# Mutating a nanobody against the co-chaperone Jac1

The target is the mitochondrial J-type co-chaperone Jac1 of Schizosaccharomyces pombe: FHSSSCQSEAKNFYKQFEGDISDPPPKGPFDIDLGALKSSYLRKMKTLHPDVAQGKDAALAQRDSAELSKAYNTLKAPLTRAEYILQLQGINPVSEDISNSDPEFLMEIMDVHENISASRDSPEKLLQLSQENQGRKVQEINEIRKAMESSNWDSALLYVNRLRYWNTIDKILHDL

The starting binder is a nanobody of 119 residues: EVQLVESGGGLVQPGGSLTLSCAASGFTFSSNALAWYRQAPGKKRELVAGITSGGSTVYMDSVKGRFTISRDNAKNSVYLQMNSLRAEDTAVYYCATRLFGSYTYMDVWGQGTLVTVSS

Co-folded model of the target and the binder:
């Protein structure tokens, strides 16, 4: 009960980098200047690193350092960034129903999995599947950007769920 | 030349059956997913059934249990068996596949075959 507003502010990942990156959608763009984000992260990390915090509570510096790292890693990747923005809007970014509501997408996912399995012994075909999957991810990211910057949260959730499937495909192809 | 040619459409009474066929040529049939779409007058084109290159199938809810998609790789053909037909199944039915780098769209289509379900 007490301190809940302080914990909420400490957990707002965009505020960890206030002044260095733009506000999230709908107020700001979906895209983040990743160079600016990284520079801000490294600069702030220098003052929070446990070895440097000799005049401070070292346990508090370790906790704040871990939280800053979590914010950086969340915001630097489009999928986790988009999931976080949905959470800021009060929307659960995880959905179990996308395949039931979109049989066309389900067919595409099933076909891609089958093609990967059939191509396991062909590095050339696996590379082609990986390149095709990067194209799918770019397309979904573009739709996420459009939806979030127009405050169309239902569409944003749809495309976040589609991107999550393609990120899973990337991991499968990487681990082969 | 890449082609998909549908056949088997016609006039049928409610409760009747039809089998649609789609003959493919000009590409490696066994490596591609295929699907049946339909378009009724004044409505947008919608997926009816799909079959992956490995033979897995999907169906729109309104046709589950009534329609069956299948493929015969030796004949370069995909089929749609339609049973228990209803008036709302009246549409032009299209066979489609994706060949040319679209990530989310079918990009090769047949000319369509008309199915009319009427008393």
């Amino acid at each position: 009960f007490h301190s809940s507003s302080c914990q909420s502010e400490a957990k707002n990942f965009y505020k960890q980098f206030e002044g260095d990156i733009s506000d999230p959608p709908p107020k700001g763009p979906f895209d983040i200047d990743l160079g600016a984000l990284k520079s801000s992260y490294l600069r702030k990390m220098k003052t929070l690193h446990p070895d440097v915090a000799q005049g401070k509570d070292a346990a508090l510096a370790q906790r704040d350092s871990a939280e800053l790292s979590k914010a950086y890693n969340t915001l630097k990747a489009p999928l986790t960034r988009a999931e976080y923005i949905l959470q800021l809007q009060g929307i659960n970014p995880v959905s179990e129903d996308i395949s039931n509501s979109d049989p066309e997408f389900l067919m595409e996912i099933m076909d891609v999995h089958e093609n990967i399995s059939a191509s396991r012994d062909s590095p050339e075909k696996l590379l082609q599947l990986s390149q095709e999957n990067q194209g799918r991810k770019v397309q979904e990211i573009n739709e996420i950007r459009k939806a979030m910057e127009s405050s169309n949260w239902d569409s944003a959730l749809l495309y976040v769920n589609r991107l999550r499937y393609w990120n899973t495909i990337d991991k499968i192809l990487h681990d082969l | 030349e890449v082609q998909l040619v549908e056949s088997g459409g016609g006039l049928v009474q409610p409760g009747g059956s039809l089998t649609l066929s789609c003959a493919a040529s000009g590409f490696t049939f066994s490596s591609n997913a295929l699907a049946w779409y339909r378009q009724a007058p004044g409505k947008k084109r919608e997926l009816v059934a799909g079959i992956t290159s490995g033979g897995s199938t999907v169906y729109m809810d309104s046709v589950k249990g009534r329609f069956t998609i299948s493929r015969d790789n030796a004949k370069n053909s995909v089929y749609l068996q339609m049973n228990s037909l209803r008036a709302e199944d009246t549409a032009v039915y299209y066979c489609a596949t994706r060949l040319f780098g679209s990530y989310t769209y079918m990009d090769v289509w047949g000319q369509g075959t008309l199915v009319t379900v009427s008393s």

Residues are numbered sequentially along each chain, not by an antibody scheme. The site is helical. Target P103, L106, M107 and M110 offer a nonpolar surface, contacted by binder A35, L47, T52 and V58. The binder's CDR2 loop hydrogen-bonds to target D111, E114 and N115, and its framework Y37 to target E104. CDR3 reaches a second stretch of the target, around E132, G135, R136 and Q139.

All structures and binding effects described here are computed predictions, not measurements.

## Step 1: A33H + L99T + F100W

Binder A33, in CDR1, only grazes target D111, while L99 and F100 in CDR3 have no stable contacts. What do histidine, threonine and tryptophan do in their places?

Result: The variant scores below the starting design and is dropped. H33 rests on target M107 and hydrogen-bonds to D111, but W100 only brushes target Q128 and E132, and binder Y103 leaves target R136. Burying a polar histidine may cost more than its hydrogen bond returns.

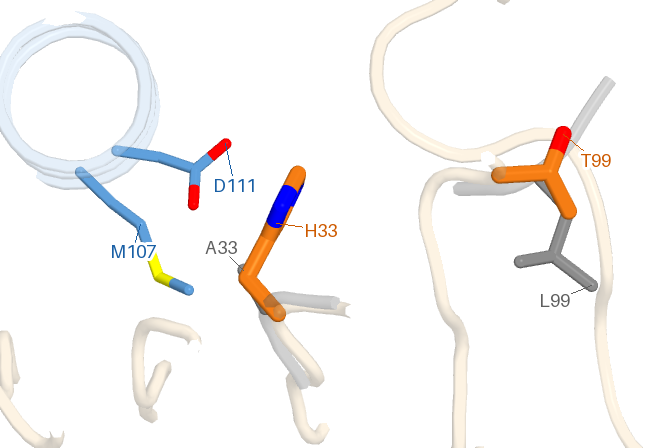
A33H and L99T with target M107 and D111, showing old side chains in gray, new ones in orange and target residues in blue. These views use one predicted model apiece and draw its polar contacts as dashes; the text follows the consensus of the predictions, so the two can differ.

## Step 2: A33Y + L99T + F100W

The same CDR3 mutations now accompany tyrosine in place of A33, at the edge of target D111. How does this version compare?

Result: It scores level with the starting design, which stays. Y33 lies against target M107 and D111, while W100 meets target Q131 and hydrogen-bonds to E132. Only position 33 differs from step 1, so tyrosine is preferred to histidine here, perhaps because its less polar ring suits methionine.

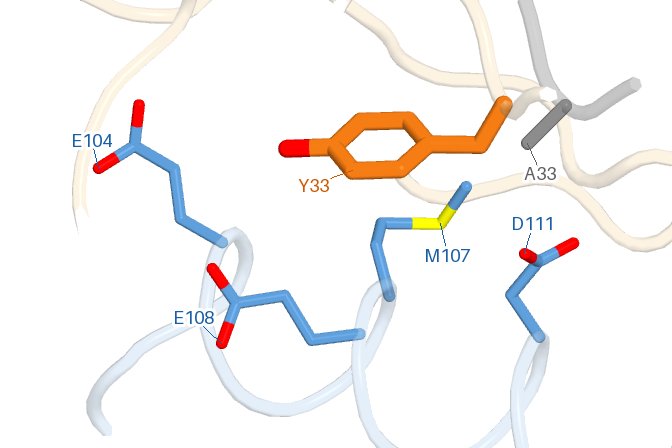
A33Y with target E104, M107, E108 and D111.

## Step 3: L99T + S102K

Neither L99 nor S102 in CDR3 holds a contact with the target. Does replacing them matter?

Result: Predicted affinity increases slightly, making this the best design so far. Neither new residue engages the target, but binder F100 settles on target E132 and R136, while binder Y103 moves from target E132, G135 and R136 to Q131. The benefit may come from rearranging the loop.

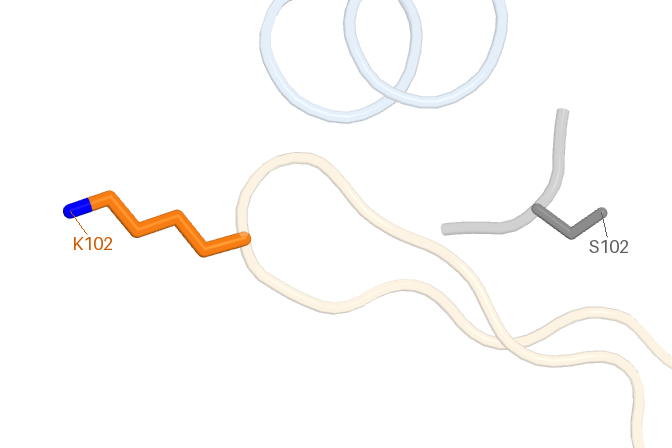
S102K, with the old binder overlaid on the new pose and no target residue near enough to draw.

## Step 4: K102S

Binder K102 has no regular partner on the target. What happens if it returns to serine while T99 remains?

Result: The predicted effect is neutral, and K102 is retained. The pose shifts: binder F100 and Y103 lose their new contacts, while binder V58 gains target P103 and binder M106 gains target M107. These changes may offset each other, and lysine appears dispensable at this stage.

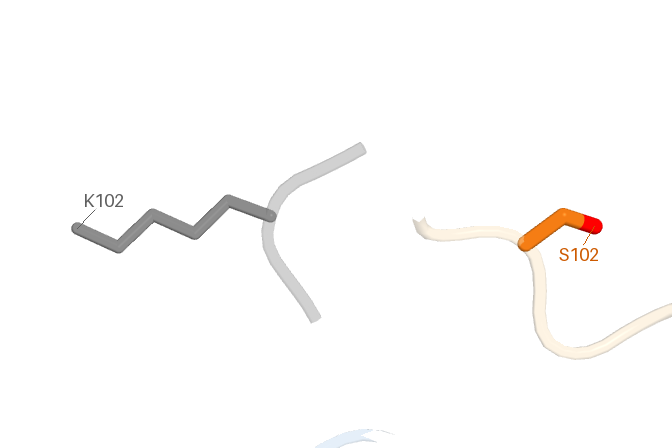
K102S, with the old binder overlaid on the new pose and no target residue within drawing range.

## Step 5: A33V + F100W + K102S

Binder A33 now rests on target D111 and F100 on target E132 and R136, while K102 remains free. How do two larger side chains fare alongside the return to serine?

Result: The variant slightly underperforms in silico and is set aside. V33 adds target M107, W100 contacts target Q128 and E132 but misses R136, and S102 stays free. Binder Y105 also loses target Q139. Since K102S alone is neutral, the other mutations are likelier causes, though they cannot be separated.

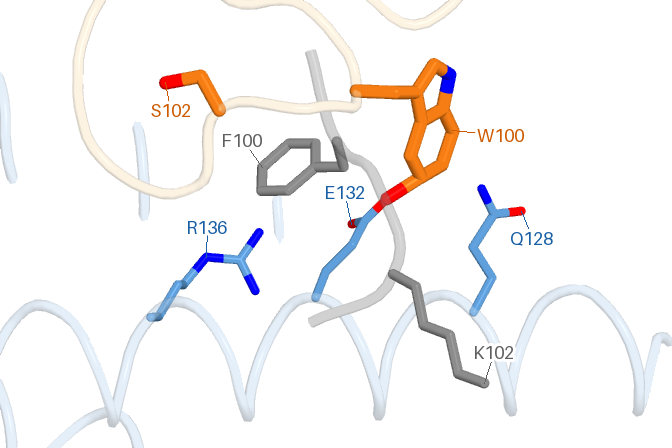
F100W and K102S with target Q128, E132 and R136.

## Step 6: N32W + A33Y + T99V + F100W + G101S

Of these binder positions, only A33 (on target D111) and F100 (on target E132 and R136) make lasting contacts. What follows from changing CDR1 and CDR3 together?

Result: This is a better predicted binder, and all five mutations carry forward. Y33 spans target M107, E108 and D111, W100 covers target E132, G135 and R136, and binder K102 forms a backbone-to-backbone hydrogen bond with target E132. W32 skims target D111 and N115, while V99 and S101 stay clear.

Target G135 has no side chain, plausibly leaving room for a broad ring against the helix. Yet A33Y and F100W bring no gain in step 2, so their value may depend on their neighbors.

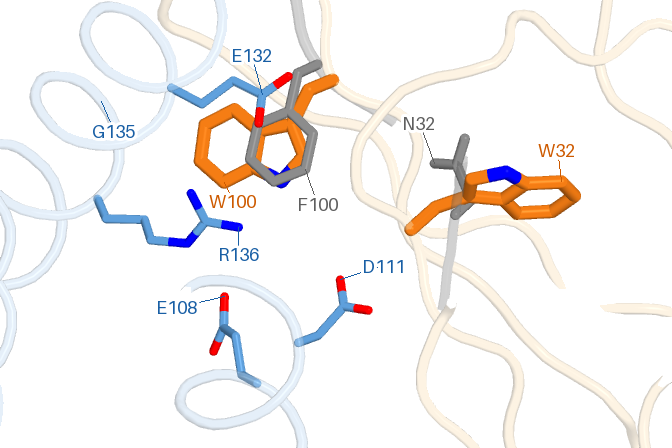
F100W and N32W with target E108, D111, E132, G135 and R136.

## Step 7: S53T + Y105L

S53 in CDR2 hydrogen-bonds to target D111 and N115, and Y105 in CDR3 leans on target Q139. What is the effect of adding a methyl group to one and replacing the other with leucine?

Result: Predicted affinity decreases, so neither is kept. T53 preserves the hydrogen bonds, but L105 hardly reaches target E108 and Q139. The bonds from binder Y37 to target E104 and binder K102 to target E132 disappear. Losing the tyrosine ring may unsettle the interface, although a cost from T53 cannot be excluded.

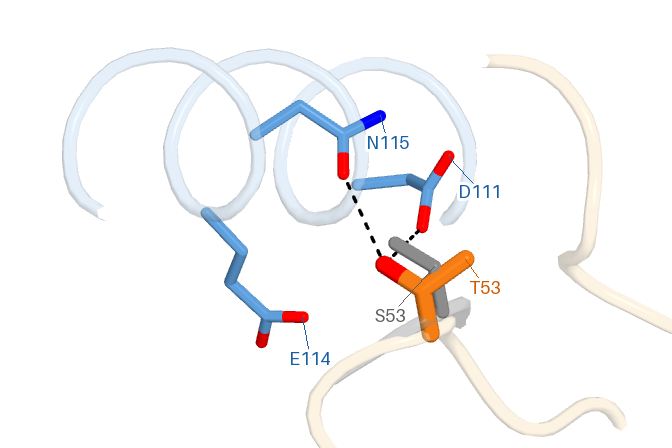
S53T with target D111, E114 and N115.

## Step 8: Y33W

Binder Y33 sits against target M107, E108 and D111. How does a larger ring compare?

Result: Predicted affinity is essentially unchanged, and the best design so far keeps Y33. W33 holds target M107 and D111 but not E108, and binder Y37 and Y105 lose some packing. Either ring seems able to cover this patch.

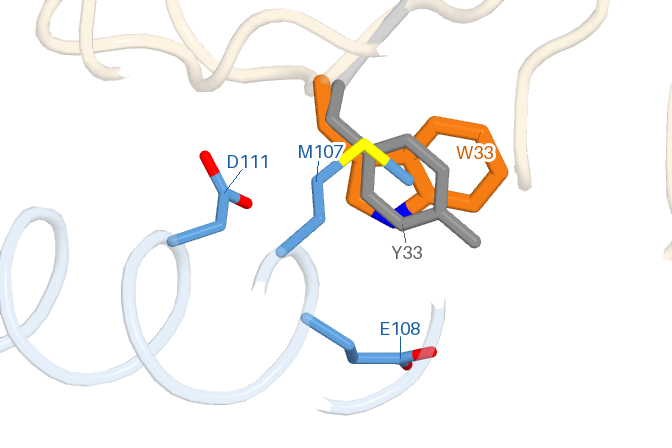
Y33W with target M107, E108 and D111.

## Step 9: S31E + Y33W + S101T

Binder S31 lightly touches target D111 and N115, Y33 covers target M107, E108 and D111, and S101 has no partner. What happens when all three change?

Result: The variant scores above the best design so far and replaces it. E31 just reaches target N115, W33 lies on target M107 and D111, and T101 stays free. Binder G54 loses its backbone hydrogen bond to target E114. These contacts do not explain the gain; since Y33W alone is neutral, one or both companions probably contribute.

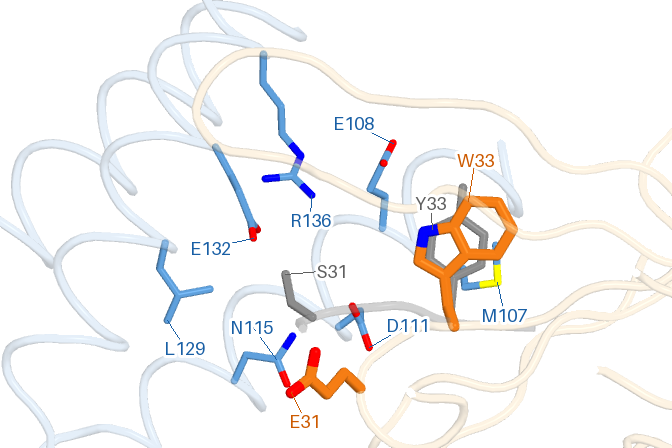
Y33W and S31E with target M107, E108, D111, N115, L129, E132 and R136.

## Step 10: L34W + S56Y + Y103L

Binder L34 grazes target M107, S56 hydrogen-bonds to target E114, and Y103 rests on target Q131 and Q134. How does one mutation in each CDR play out?

Result: The predicted effect is strongly negative, and the set is discarded. W34 still only grazes target M107, Y56 trades the hydrogen bond for contact with target L106 and M110, and L103 sits on target Q134 and G135. A salt bridge between binder R98 and target E108 also breaks. Lost polar pairings could be responsible, as could crowding at position 34, which usually points into a nanobody's core.

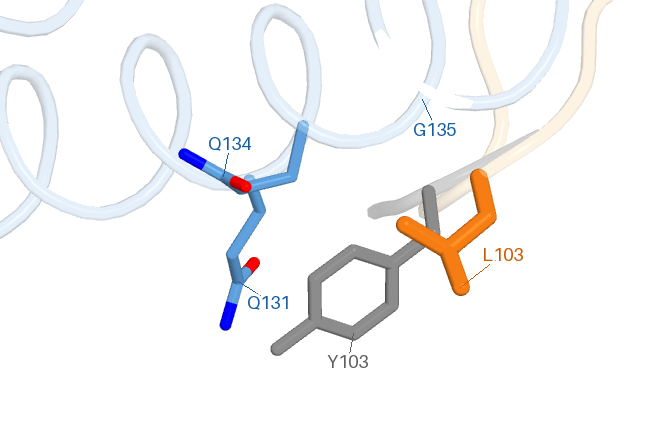
Y103L with target Q131, Q134 and G135.

## Step 11: E31R + T101S

Binder E31 makes only glancing contact with target N115, and T101 has no partner. What does reversing the charge at 31 do, with serine restored at 101?

Result: The two designs score about the same, so nothing carries forward. R31 forms a salt bridge with target E132, and the binder gains hydrogen bonds to target E108, E114 and Q139, while S101 remains free. The bridge from binder R98 to target E108 is lost, which may cancel the gains.

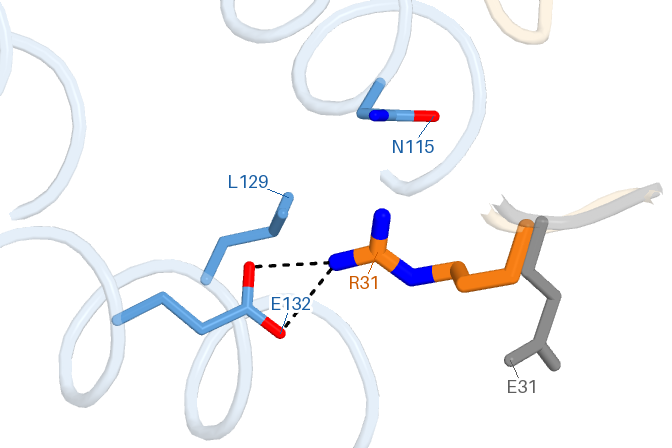
E31R with target N115, L129 and E132.

## Step 12: E31R + V99I

Binder E31, at the fringe of target N115, again becomes arginine, now with a mutation at V99, which has no stable contact. How does this pairing fare?

Result: It slightly outperforms the best design so far in silico and is adopted. R31 again bridges to target E132, binder G54 regains target E114, and binder R98 loses its bridge to target E108. I99 stays off the target. The small difference from step 11 may reflect how I99 or the retained T101 shapes CDR3.

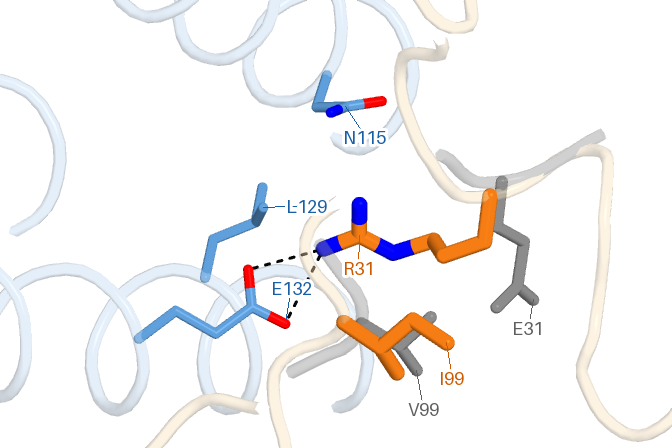
E31R and V99I with target N115, L129 and E132.

## Step 13: S30D + W32Y + T101S

Binder W32 now lies against target E132, while S30 and T101 have no partners. What comes of an added acid, a smaller ring and a serine?

Result: There is no clear predicted effect, and the mutations are not kept. Y32 only brushes target D111, D30 and S101 stay free, and binder S56 replaces V58 against target M110. The contact made by W32 appears dispensable.

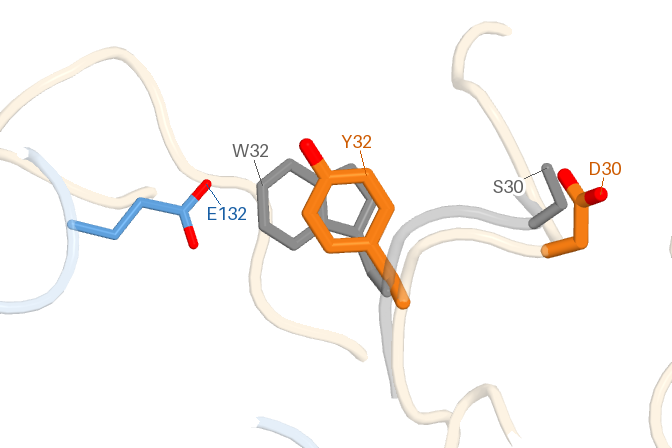
W32Y and S30D with target E132.

## Step 14: R31E + W32R

Binder R31 forms a salt bridge with target E132, which W32 also touches. What if the positive charge moves along one position and glutamate takes its place?

Result: Predicted affinity holds about steady, leaving the best design so far in place. R32 takes over the bridge to target E132, E31 pairs with target K125, and binder R98 regains target E108. The extra bridges may add little because exposed charges are already well solvated by water.

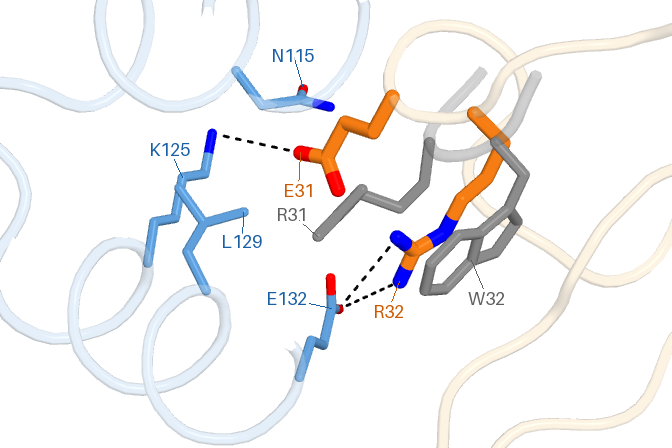
R31E and W32R with target N115, K125, L129 and E132.

## Step 15: W100Y

Binder W100 covers target E132, G135 and R136. How does tyrosine, with a smaller ring and a hydroxyl, compare?

Result: The variant is a poorer predicted binder, so W100 stays. Y100 touches the same residues and adds a hydrogen bond to target E108. Binder T101 gains a backbone bond to target G135, but those from binder K102 to target E132 and binder G54 to target E114 vanish. This single mutation isolates a preference for tryptophan, whose broader ring may seat the loop better.

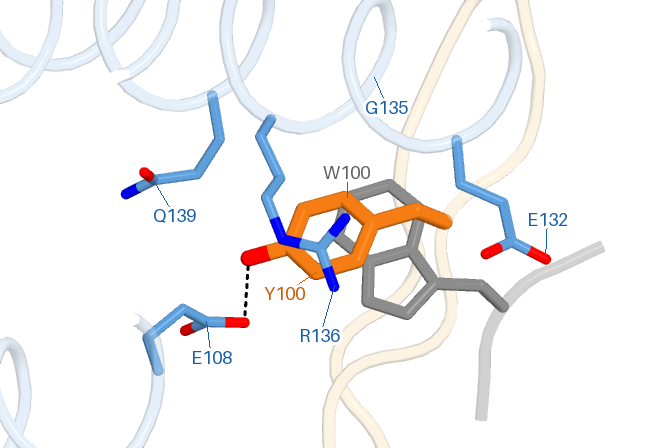
W100Y with target E108, E132, G135, R136 and Q139.

## Step 16: T52R + W100N

Binder T52 nestles against target M110 and D111 and hydrogen-bonds to E114, while W100 lies across target E132, G135 and R136. What do a long cation and a small amide do here?

Result: The variant scores far below the best design so far and is rejected. No reliable pose emerges, so new contacts cannot be assigned. Arginine may not fit where threonine sits, and asparagine lacks tryptophan's broad surface; either or both could be responsible.

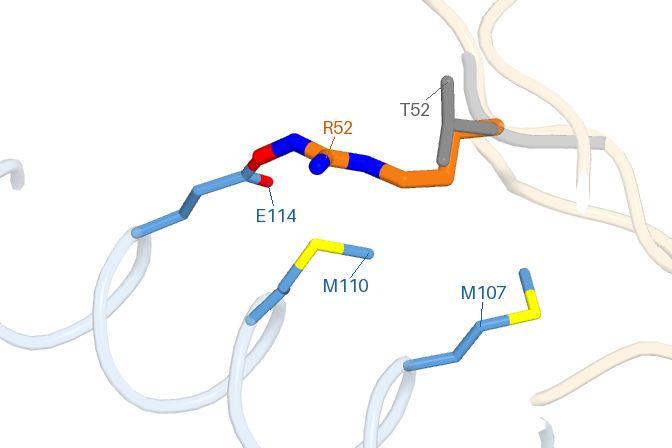
T52R with target M107, M110 and E114, the old binder overlaid on the new pose.

## The final design

The overall best comes from step 12 and is a far better predicted binder than the start. It carries S31R + N32W + A33W + L99I + F100W + G101T + S102K.

Its sequence is: EVQLVESGGGLVQPGGSLTLSCAASGFTFSRWWLAWYRQAPGKKRELVAGITSGGSTVYMDSVKGRFTISRDNAKNSVYLQMNSLRAEDTAVYYCATRIWTKYTYMDVWGQGTLVTVSS

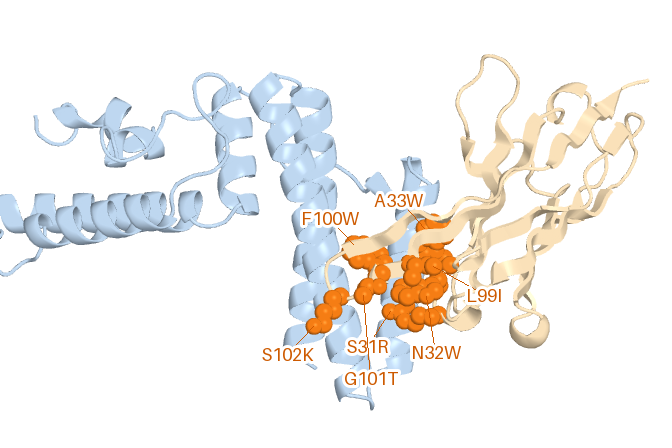
The final complex, with the target in pale blue, the binder in pale orange and side chains that differ from the start as orange spheres.

## What this target wants from a binder

The predictions favor an aromatic residue on each helical stretch: tyrosine or tryptophan at binder position 33 against target M107 and D111, and tryptophan at 100 across target E132, G135 and R136. Their benefit appears only alongside other loop mutations.

The favored designs keep small CDR2 residues, T52, S53, G54 and S56, for hydrogen bonds to target D111, E114 and N115. They also keep binder Y37 and L47 near target E104, V58 on the nonpolar patch, and Y103 and Y105 against the target's glutamines. Binder positions 31 and 32 are tolerant, and arginine at either can pair with target E132.

The predictions disfavor histidine at 33 relative to tyrosine, and tyrosine at 100 relative to tryptophan. Both of the largest losses include a bulky residue in CDR2, though other mutations accompany it. An added hydrogen bond or salt bridge does not reliably raise predicted affinity, particularly when existing contacts are lost elsewhere.